User: The target is a DUF6504 domain-containing protein from Chloroflexota.

Target sequence: MSEVRVHCAGGAEYPQQPRVFEWLGARYSVAQVLHEWRLPDGIGYRVSTADGAQYELVYRPAREVWEVHALVD

Starting antibody Fv: VH: EVQLVQSGAEVKKPGSSVKVSCKASGGSFSNSLISWVRQAPGQGLEWMGVIDIFQGFINYAQKFQGRVTITADESTSTAYMELSSLRSEDTAVYYCARRWFGEGLRTSWGQGTLVTVSS VL: NFMLTQPHSVSESPGKTVTISCTRSSGNIGNAYVQWYQQRPGSAPTTVIYEDNERPSGVPDRFSGSIDSSSNSASLTISGLKTEDEADYYCQSVDYVRKVGVFGGGTKLTVL

The two are predicted to dock like this:
Amino acid sequence: MSEVRVHCAGGAEYPQQPRVFEWLGARYSVAQVLHEWRLPDGIGYRVSTADGAQYELVYRPAREVWEVHALVD
Amino acid sequence: EVQLVQSGAEVKKPGSSVKVSCKASGGSFSNSLISWVRQAPGQGLEWMGVIDIFQGFINYAQKFQGRVTITADESTSTAYMELSSLRSEDTAVYYCARRWFGEGLRTSWGQGTLVTVSS
Amino acid sequence: NFMLTQPHSVSESPGKTVTISCTRSSGNIGNAYVQWYQQRPGSAPTTVIYEDNERPSGVPDRFSGSIDSSSNSASLTISGLKTEDEADYYCQSVDYVRKVGVFGGGTKLTVL
């Protein structure tokens, strides 16, 4: 099980618009969902936080896990 | 039951490097976040760096950037911390600490490794 | 970077209650989870609180953690103090911008 937890709007069993994610012992409040896309094996979200940093959050339904990637310019 | 066993104490000369190991047992190693923390004699705890094994993320405190390298070997369930260009002020007990999601978030600590830097 | 400030020492009598504060200098204390560690002399730290207010298995329920947004602080509360609680206590949080851990300076608890 990954250490990343994502809290979405709506039902707990289906990923929807992310509002908060937890990673590295910190809570990241999503300021904006910049982009959302479907993958053959998941759903991706590009989000920003209040400090302007951007992340890609990917949900993989088959393994029921979230992946996080911190983005650089 | 989660246990972290670290390598033994070391005596090093200034300018050399030290590599401390931290072997984990119990729980999934790949789901671990492993931090390295040191404590100089009579001082408080100082955070050095982290590896999130599943996400493949590694980061270091600015103070140690360029001198510290944290790695992991999943086949042996062992994390490593290497500190180079040692100075006398690097004399400390070095700890690994594991955060793990087995039955909720938990943290366990290794027993510590004394590294003494002297001429 | 932010700092976590703890009192250098606190003391209280057996059976009483003590609260150890951990104040964050900038940014919101609620942005990251706070852990509390106990360290007895000559020993490695052990975790007594994680994720603000959760106790690991084996930690007595007389240990509790809390967050106070108005004072931008976390607190460790130990009720029913025992002489075995005499130790150093550290709070720890995360700077999520730099993605580094931050320790408080530590508090020596004396049980008189």
């Amino acid at each position: 099980m990954s250490e990343v937890r994502v809290h979405c709007a709506g039902g707990a069993e289906y990923p929807q618009q992310p509002r908060v994610f937890e990673w590295l012992g910190a809570r990241y409040s999503v300021a904006q969902v910049l982009h959302e896309w479907r993958l053959p094996d998941g759903i991706g979200y590009r989000v920003s936080t209040a400090d302007g940093a951007q992340y890609e959050l990917v949900y993989r339904p088959a393994r029921e896990v979230w992946e996080v990637h911190a983005l650089v310019d | 039951e989660v246990q972290l066993v670290q390598s033994g104490a070391e005596v090093k000369k200034p300018g050399s490097s030290v590599k401390v190991s931290c072997k984990a047992s119990g729980g999934s190693f790949s789901n671990s976040l492993i931090s390295w923390v040191r404590q100089a004699p009579g001082q408080g705890l100082e955070w050095m760096g982290v590896i999130d094994i599943f996400q493949g993320f590694i980061n270091y405190a600015q103070k140690f950037q360029g001198r510290v390298t944290i790695t992991a070997d999943e086949s042996t369930s062992t994390a490593y911390m290497e500190l180079s260009s040692l100075r006398s002020e690097d004399t400390a007990v070095y700890y690994c600490a594991r955060r793990w999601f087995g039955e909720g978030l938990r943290t366990s600590w290794g027993q510590g490794t004394l590294v003494t830097v002297s001429s | 970077n932010f700092m976590l400030t703890q009192p250098h020492s606190v003391s209280e009598s057996p059976g009483k209650t003590v609260t150890i504060s951990c104040t964050r200098s900038s940014g919101n204390i609620g942005n990251a989870y706070v852990q509390w560690y106990q360290q007895r002399p000559g020993s490695a730290p052990t975790t007594v609180i994680y994720e603000d207010n959760e106790r690991p298995s084996g930690v007595p329920d007389r240990f509790s953690g809390s967050i106070d947004s108005s004072s931008n602080s976390a607190s460790l509360t130990i009720s029913g103090l025992k002489t075995e609680d005499e130790a150093d206590y550290y709070c720890q949080s995360v700077d999520y911008v730099r993605k580094v851990g931050v320790f408080g300076g530590g508090t020596k608890l004396t049980v008189l």

Reply: Every structure and effect on binding here is a computational prediction, not a measurement.

User: The first candidate combines H:Gln55Asn and L:Tyr96Ser (numbering is sequential along each chain, H: and L: mark the heavy and light chains, and target residues have no prefix). H:Gln55 in CDR-H2 touches Val4 and Val68 and hydrogen-bonds to the Val68 backbone, while L:Tyr96 in CDR-L3 rests against Tyr28. Does the pair enhance binding?

Reply: Yes, predicted binding improves greatly, making this the reference that subsequent mutations build on. H:Asn55 keeps the backbone hydrogen bond, L:Ser96 still touches Tyr28, and H:Phe54 gains contact with Glu67. Shorter side chains may let the loops settle more comfortably, though neither mutation can be credited alone.

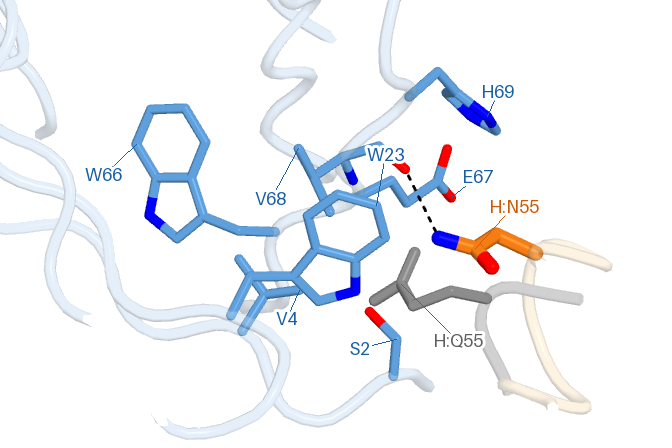
H:Gln55Asn near Val4, Glu67 and Val68, with the old side chain gray, the new one orange and target residues blue. In every panel, a dashed line is a polar contact in that particular model; the text counts only contacts that most of the models share.

User: In the reference, H:Leu33 in CDR-H1 touches Leu24. H:Leu33Val: keep or toss?

Reply: Keep; computed binding improves, and this becomes the reference. Valine contacts both Glu3 and Leu24, although L:Lys99 loses touch with Leu24. A compact hydrophobic side chain that branches close to the backbone seems to fit this spot better.

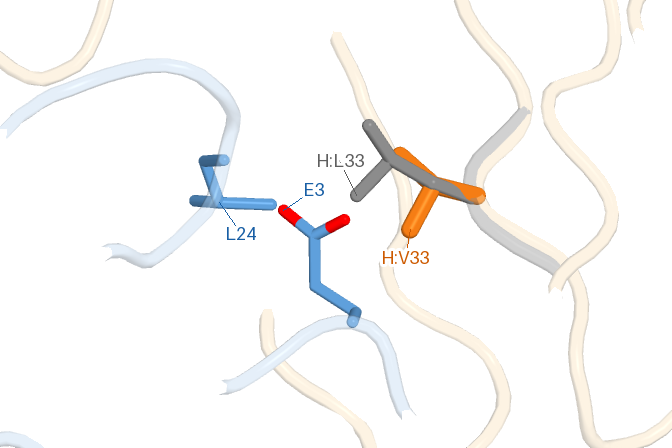
H:Leu33Val beside Glu3 and Leu24.

User: H:Val33His replaces that valine against Glu3 and Leu24. Does the binder attach better afterward?

Reply: No, it is predicted to attach less well, so valine stays. Histidine reaches the same residues, but its flat, polar ring is probably a poorer partner for the hydrocarbon side chain of Leu24.

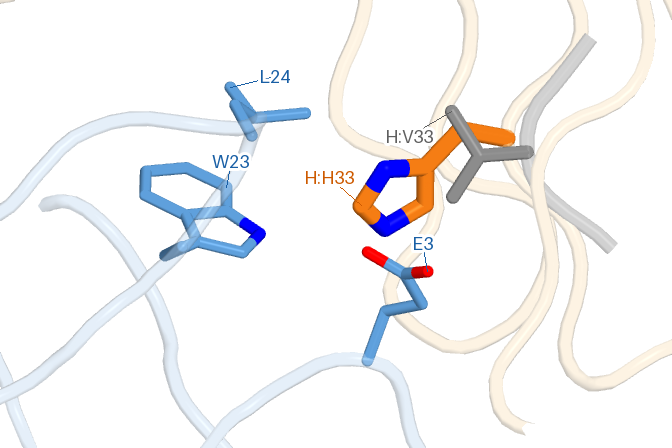
H:Val33His with Glu3, Trp23 and Leu24.

User: H:Asp52 in CDR-H2 hydrogen-bonds to Trp23. L:Tyr33 in CDR-L1 lies against Glu22, Gly25 and Arg27, with a hydrogen bond to Glu22 and a backbone-to-backbone one to Gly25. Does H:Asp52Leu with L:Tyr33His bind more tightly or more loosely than the reference?

Reply: Far more loosely, by prediction, so both are dropped. H:Leu52 touches Trp23 and Leu24 but cannot supply the side-chain hydrogen bond. L:His33 keeps its hydrogen bonds while losing the packing against Glu22 and Arg27. The H:Asn55 bond to Val68 and the H:Val33 contact with Leu24 also disappear. Either mutation could be responsible, or both.

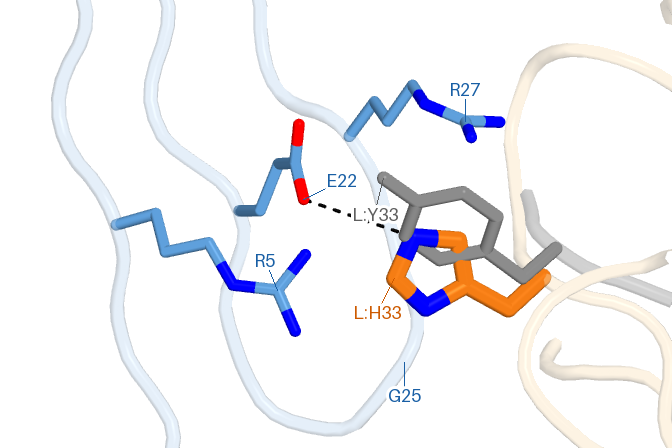
L:Tyr33His among Arg5, Glu22, Gly25 and Arg27.

User: H:Gly104 in CDR-H3 has no consistent contact with the target. Is H:Gly104Asp worth synthesizing for tighter binding?

Reply: Probably not; modelled binding looks unchanged, and glycine stays. Aspartate finds no partner either, which may be why the added charge matters little. L:Val94 loses contact with Ala26 at no evident cost.

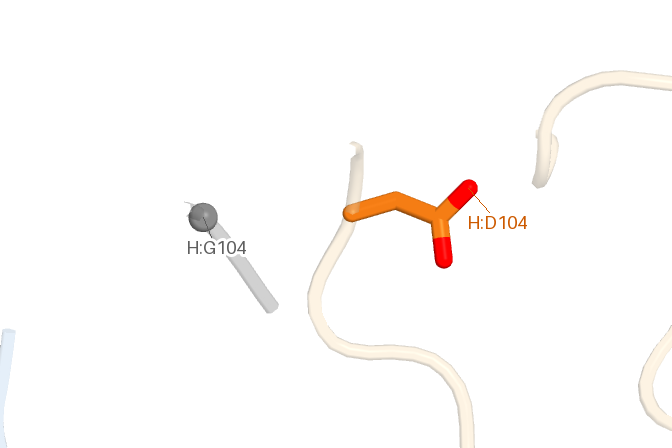
H:Gly104Asp, with the old binder laid onto the new pose and no target residue near enough to draw.

User: H:Val33Ile alters the residue against Glu3 and Leu24, and comes with H:Leu105Ile at a CDR-H3 position lacking stable target contact. Is the combination harmful or helpful?

Reply: Neither; the prediction is roughly neutral, and the reference stands. H:Ile33 retains both contacts, and H:Ile105 reaches Met1. Isoleucine is hydrophobic and beta-branched like valine, which could explain the tolerance, although the two mutations might offset each other.

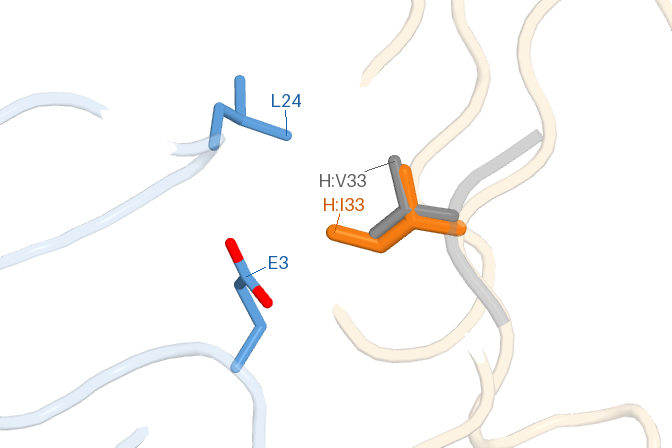
H:Val33Ile next to Glu3 and Leu24.

User: H:Val33Ala trims the side chain facing Glu3 and Leu24, while H:Gly104Arg replaces a glycine with no regular partner. Do they enhance binding together?

Reply: No, they reduce predicted binding and are not kept. Alanine only grazes Leu24, and arginine makes no lasting target contact. H:Asn31 gains packing and a hydrogen bond with Met1, apparently too little to compensate. Lost packing at H:33 is a plausible cause, but the arginine may contribute.

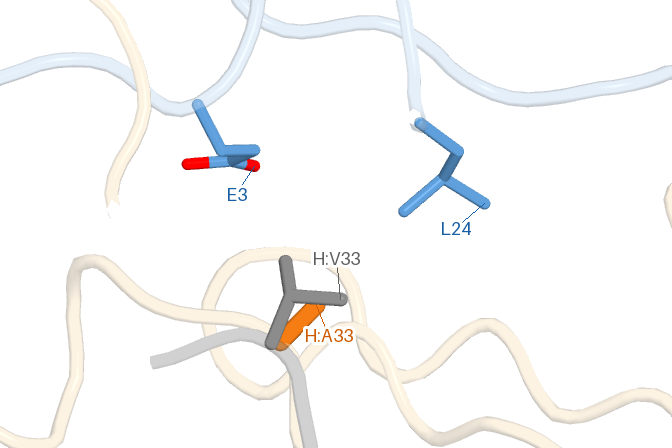
H:Val33Ala with Glu3 and Leu24.

User: H:Leu105Phe puts a ring where leucine has no dependable contact. Keep or toss?

Reply: Either; computed binding is unaffected, so the reference retains leucine. Phenylalanine also fails to engage the target consistently, suggesting that extra bulk here has little to offer.

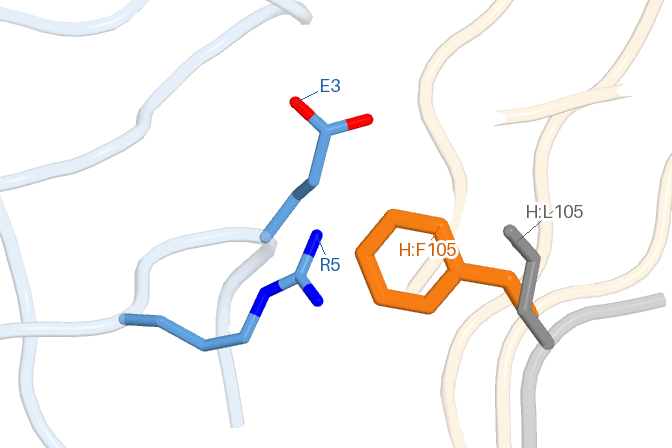
H:Leu105Phe near Glu3 and Arg5.

User: H:Phe57 in CDR-H2 sits against Trp23 and Leu24. Does the binder attach better after H:Phe57Leu?

Reply: No, it is expected to attach much less well, and phenylalanine stays. Leucine still meets Trp23 but no longer reaches Leu24. Hydrophobicity alone seems insufficient: the broad aromatic ring probably covers this patch in a way that leucine cannot.

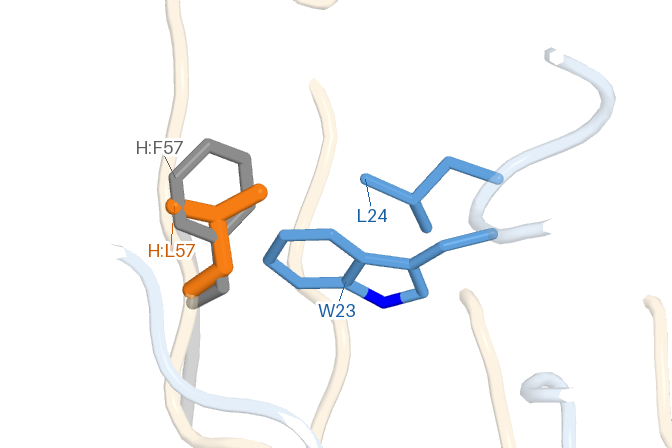
H:Phe57Leu beside Trp23 and Leu24.

User: L:Asp52 in CDR-L2 forms a salt bridge with Arg27. Does L:Asp52Thr bind more tightly or more loosely than the reference?

Reply: More loosely in the prediction, so aspartate remains. Threonine has no steady hold on the target, and L:Val94 loses contact with Ala26. The likely cost is the salt bridge, since a neutral hydroxyl cannot replace a carboxylate's attraction to arginine.

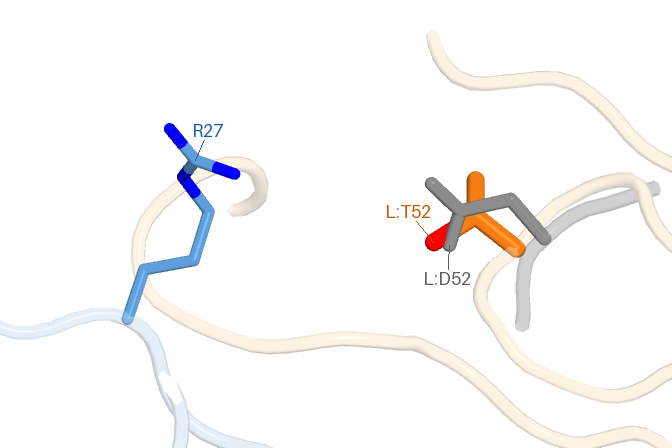
L:Asp52Thr shown with Arg27.

User: L:Tyr33Ala removes the ring lying across Glu22, Gly25 and Arg27, and L:Glu51Asp shortens the CDR-L2 residue that forms a salt bridge with Arg5. Is this candidate worth synthesizing?

Reply: No, it is predicted to bind worse and is set aside. L:Asp51 preserves the salt bridge, but L:Ala33 keeps only the backbone hydrogen bond with Gly25, losing the packing and the bond to Glu22. L:Ala32 and L:Val94 also let go of Ala26. This points toward the missing tyrosine, though the pair does not isolate it.

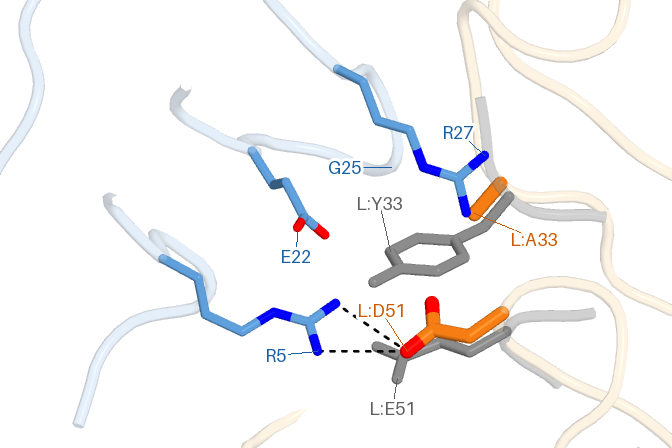
L:Tyr33Ala and L:Glu51Asp with Arg5, Glu22, Gly25 and Arg27.

User: L:Asn31 in CDR-L1 shares a backbone-to-backbone hydrogen bond with Arg27. Is L:Asn31Asp harmful or helpful?

Reply: Neither; it is modelled as roughly neutral, leaving the reference unchanged. Aspartate makes the same bond. Because main-chain atoms form it, a side chain of similar shape presumably makes little difference.

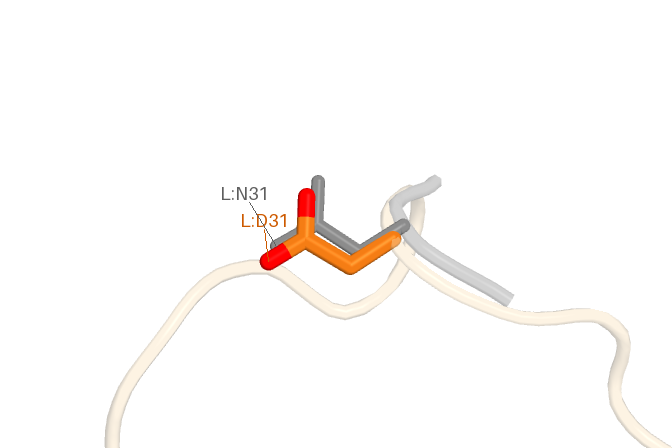
L:Asn31Asp, with no target residue close enough to show.

User: H:Val33Lys places a positive charge where valine meets Glu3 and Leu24. Does it enhance binding?

Reply: No, computed binding falls, so valine is retained. Lysine touches both residues and even adds a salt bridge with Glu3. That gain may not repay the cost of immobilizing a long side chain and stripping water from its charge beside Leu24.

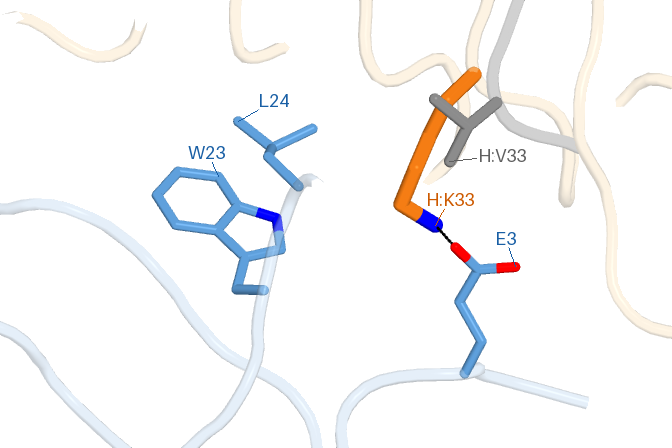
H:Val33Lys among Glu3, Trp23 and Leu24.

User: H:Asp52Asn turns the carboxylate that hydrogen-bonds to Trp23 into an amide. Keep or toss?

Reply: Toss; predicted binding worsens sharply. The variant cannot be placed reliably on the target, so its contacts are unknown. Asparagine removes the charge and exchanges an acceptor oxygen for a donor group. Along with the earlier candidate containing leucine here, this suggests that the site depends on the carboxylate.

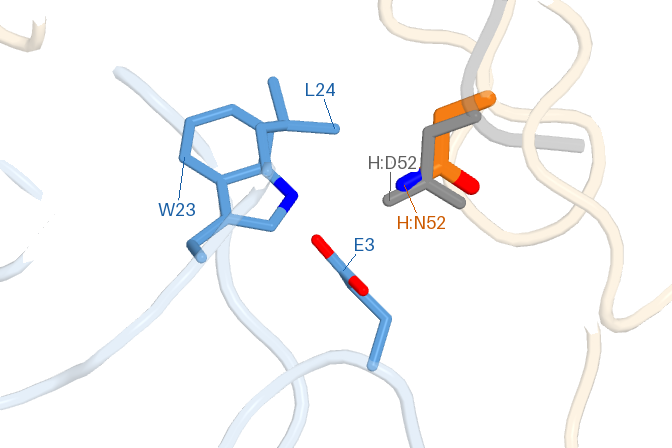
H:Asp52Asn, with the variant laid onto the earlier design's pose near Glu3, Trp23 and Leu24.

User: L:Ser96 rests against Tyr28. Does the binder attach better after L:Ser96Thr?

Reply: No, it is predicted to attach far less well, so serine stays. Threonine still touches Tyr28, and the contacts do not explain the drop. Its extra methyl group might crowd the loop, but that is conjecture.

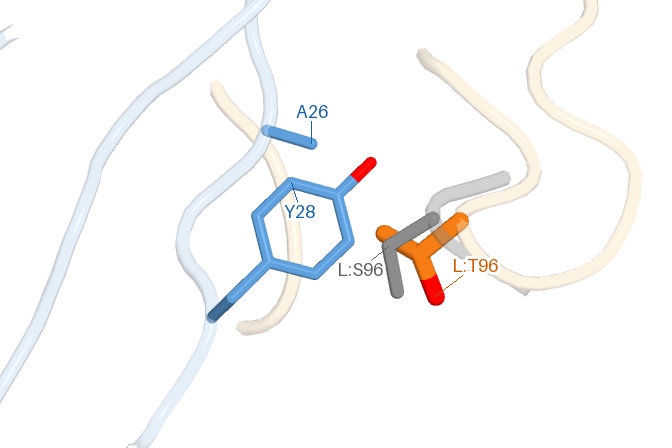
L:Ser96Thr beside Ala26 and Tyr28.

User: H:Gly56 in CDR-H2 makes no persistent target contact. Does H:Gly56Asp bind more tightly or more loosely than the reference?

Reply: More tightly, according to the prediction, and it becomes the reference. Aspartate has no regular target partner either, so direct contacts do not account for the gain. Replacing a flexible glycine may steady the loop between H:Asn55 and H:Phe57.

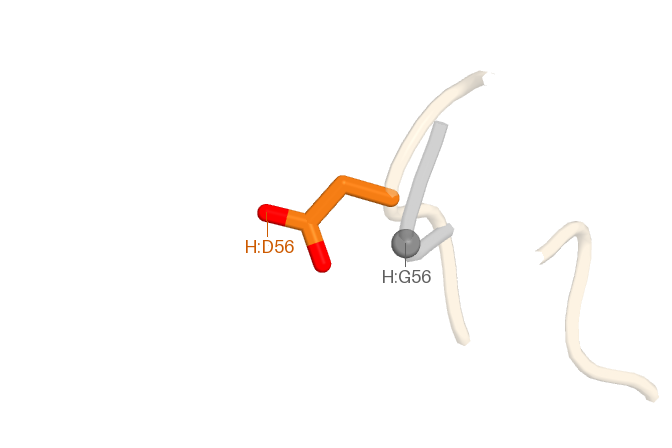
H:Gly56Asp, with no target residue within drawing distance.

User: Which design ranks highest overall?

Reply: The one carrying H:Leu33Val, H:Gln55Asn, H:Gly56Asp and L:Tyr96Ser. It is predicted to bind far better than the start, and its interface is modelled with confidence.

Its sequence is: VH: EVQLVQSGAEVKKPGSSVKVSCKASGGSFSNSVISWVRQAPGQGLEWMGVIDIFNDFINYAQKFQGRVTITADESTSTAYMELSSLRSEDTAVYYCARRWFGEGLRTSWGQGTLVTVSS VL: NFMLTQPHSVSESPGKTVTISCTRSSGNIGNAYVQWYQQRPGSAPTTVIYEDNERPSGVPDRFSGSIDSSSNSASLTISGLKTEDEADYYCQSVDSVRKVGVFGGGTKLTVL

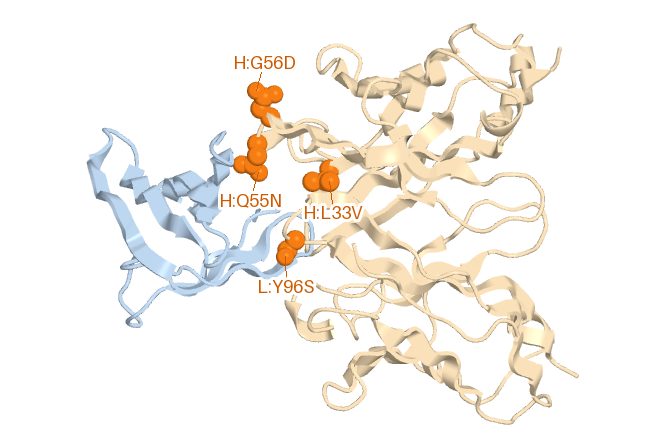
The final complex, with the target pale blue, the binder pale orange and side chains that differ from the start as orange spheres.

User: What does this target want from a binder?

Reply: Around Trp23 and Leu24, the predictions favor a hydrogen-bonding aspartate at H:52, an aromatic ring at H:57 and a beta-branched hydrophobic residue at H:33. Nearby, H:Phe101 covers Met1 through Glu3, H:Arg99 pairs with Glu3, and L:Lys99 contacts Trp23 and Tyr55, although no candidate tests those three.

Along Glu22, Gly25 and Arg27, they favor tyrosine at L:33, supported by backbone hydrogen bonds from CDR-L1. Acidic residues at L:51 and L:52 face Arg5 and Arg27, respectively. Asparagine at H:55 and serine at L:96 are favored as a pair, and aspartate at H:56 appears to help indirectly.

The predictions argue most strongly against neutralizing H:Asp52, replacing H:Phe57 with leucine or enlarging L:Ser96 to threonine, conservative as those changes look. They also disfavor histidine or lysine at H:33 and loss of the L:Asp52 salt bridge, while the candidates altered at H:104, H:105 or L:31 show no computed gain.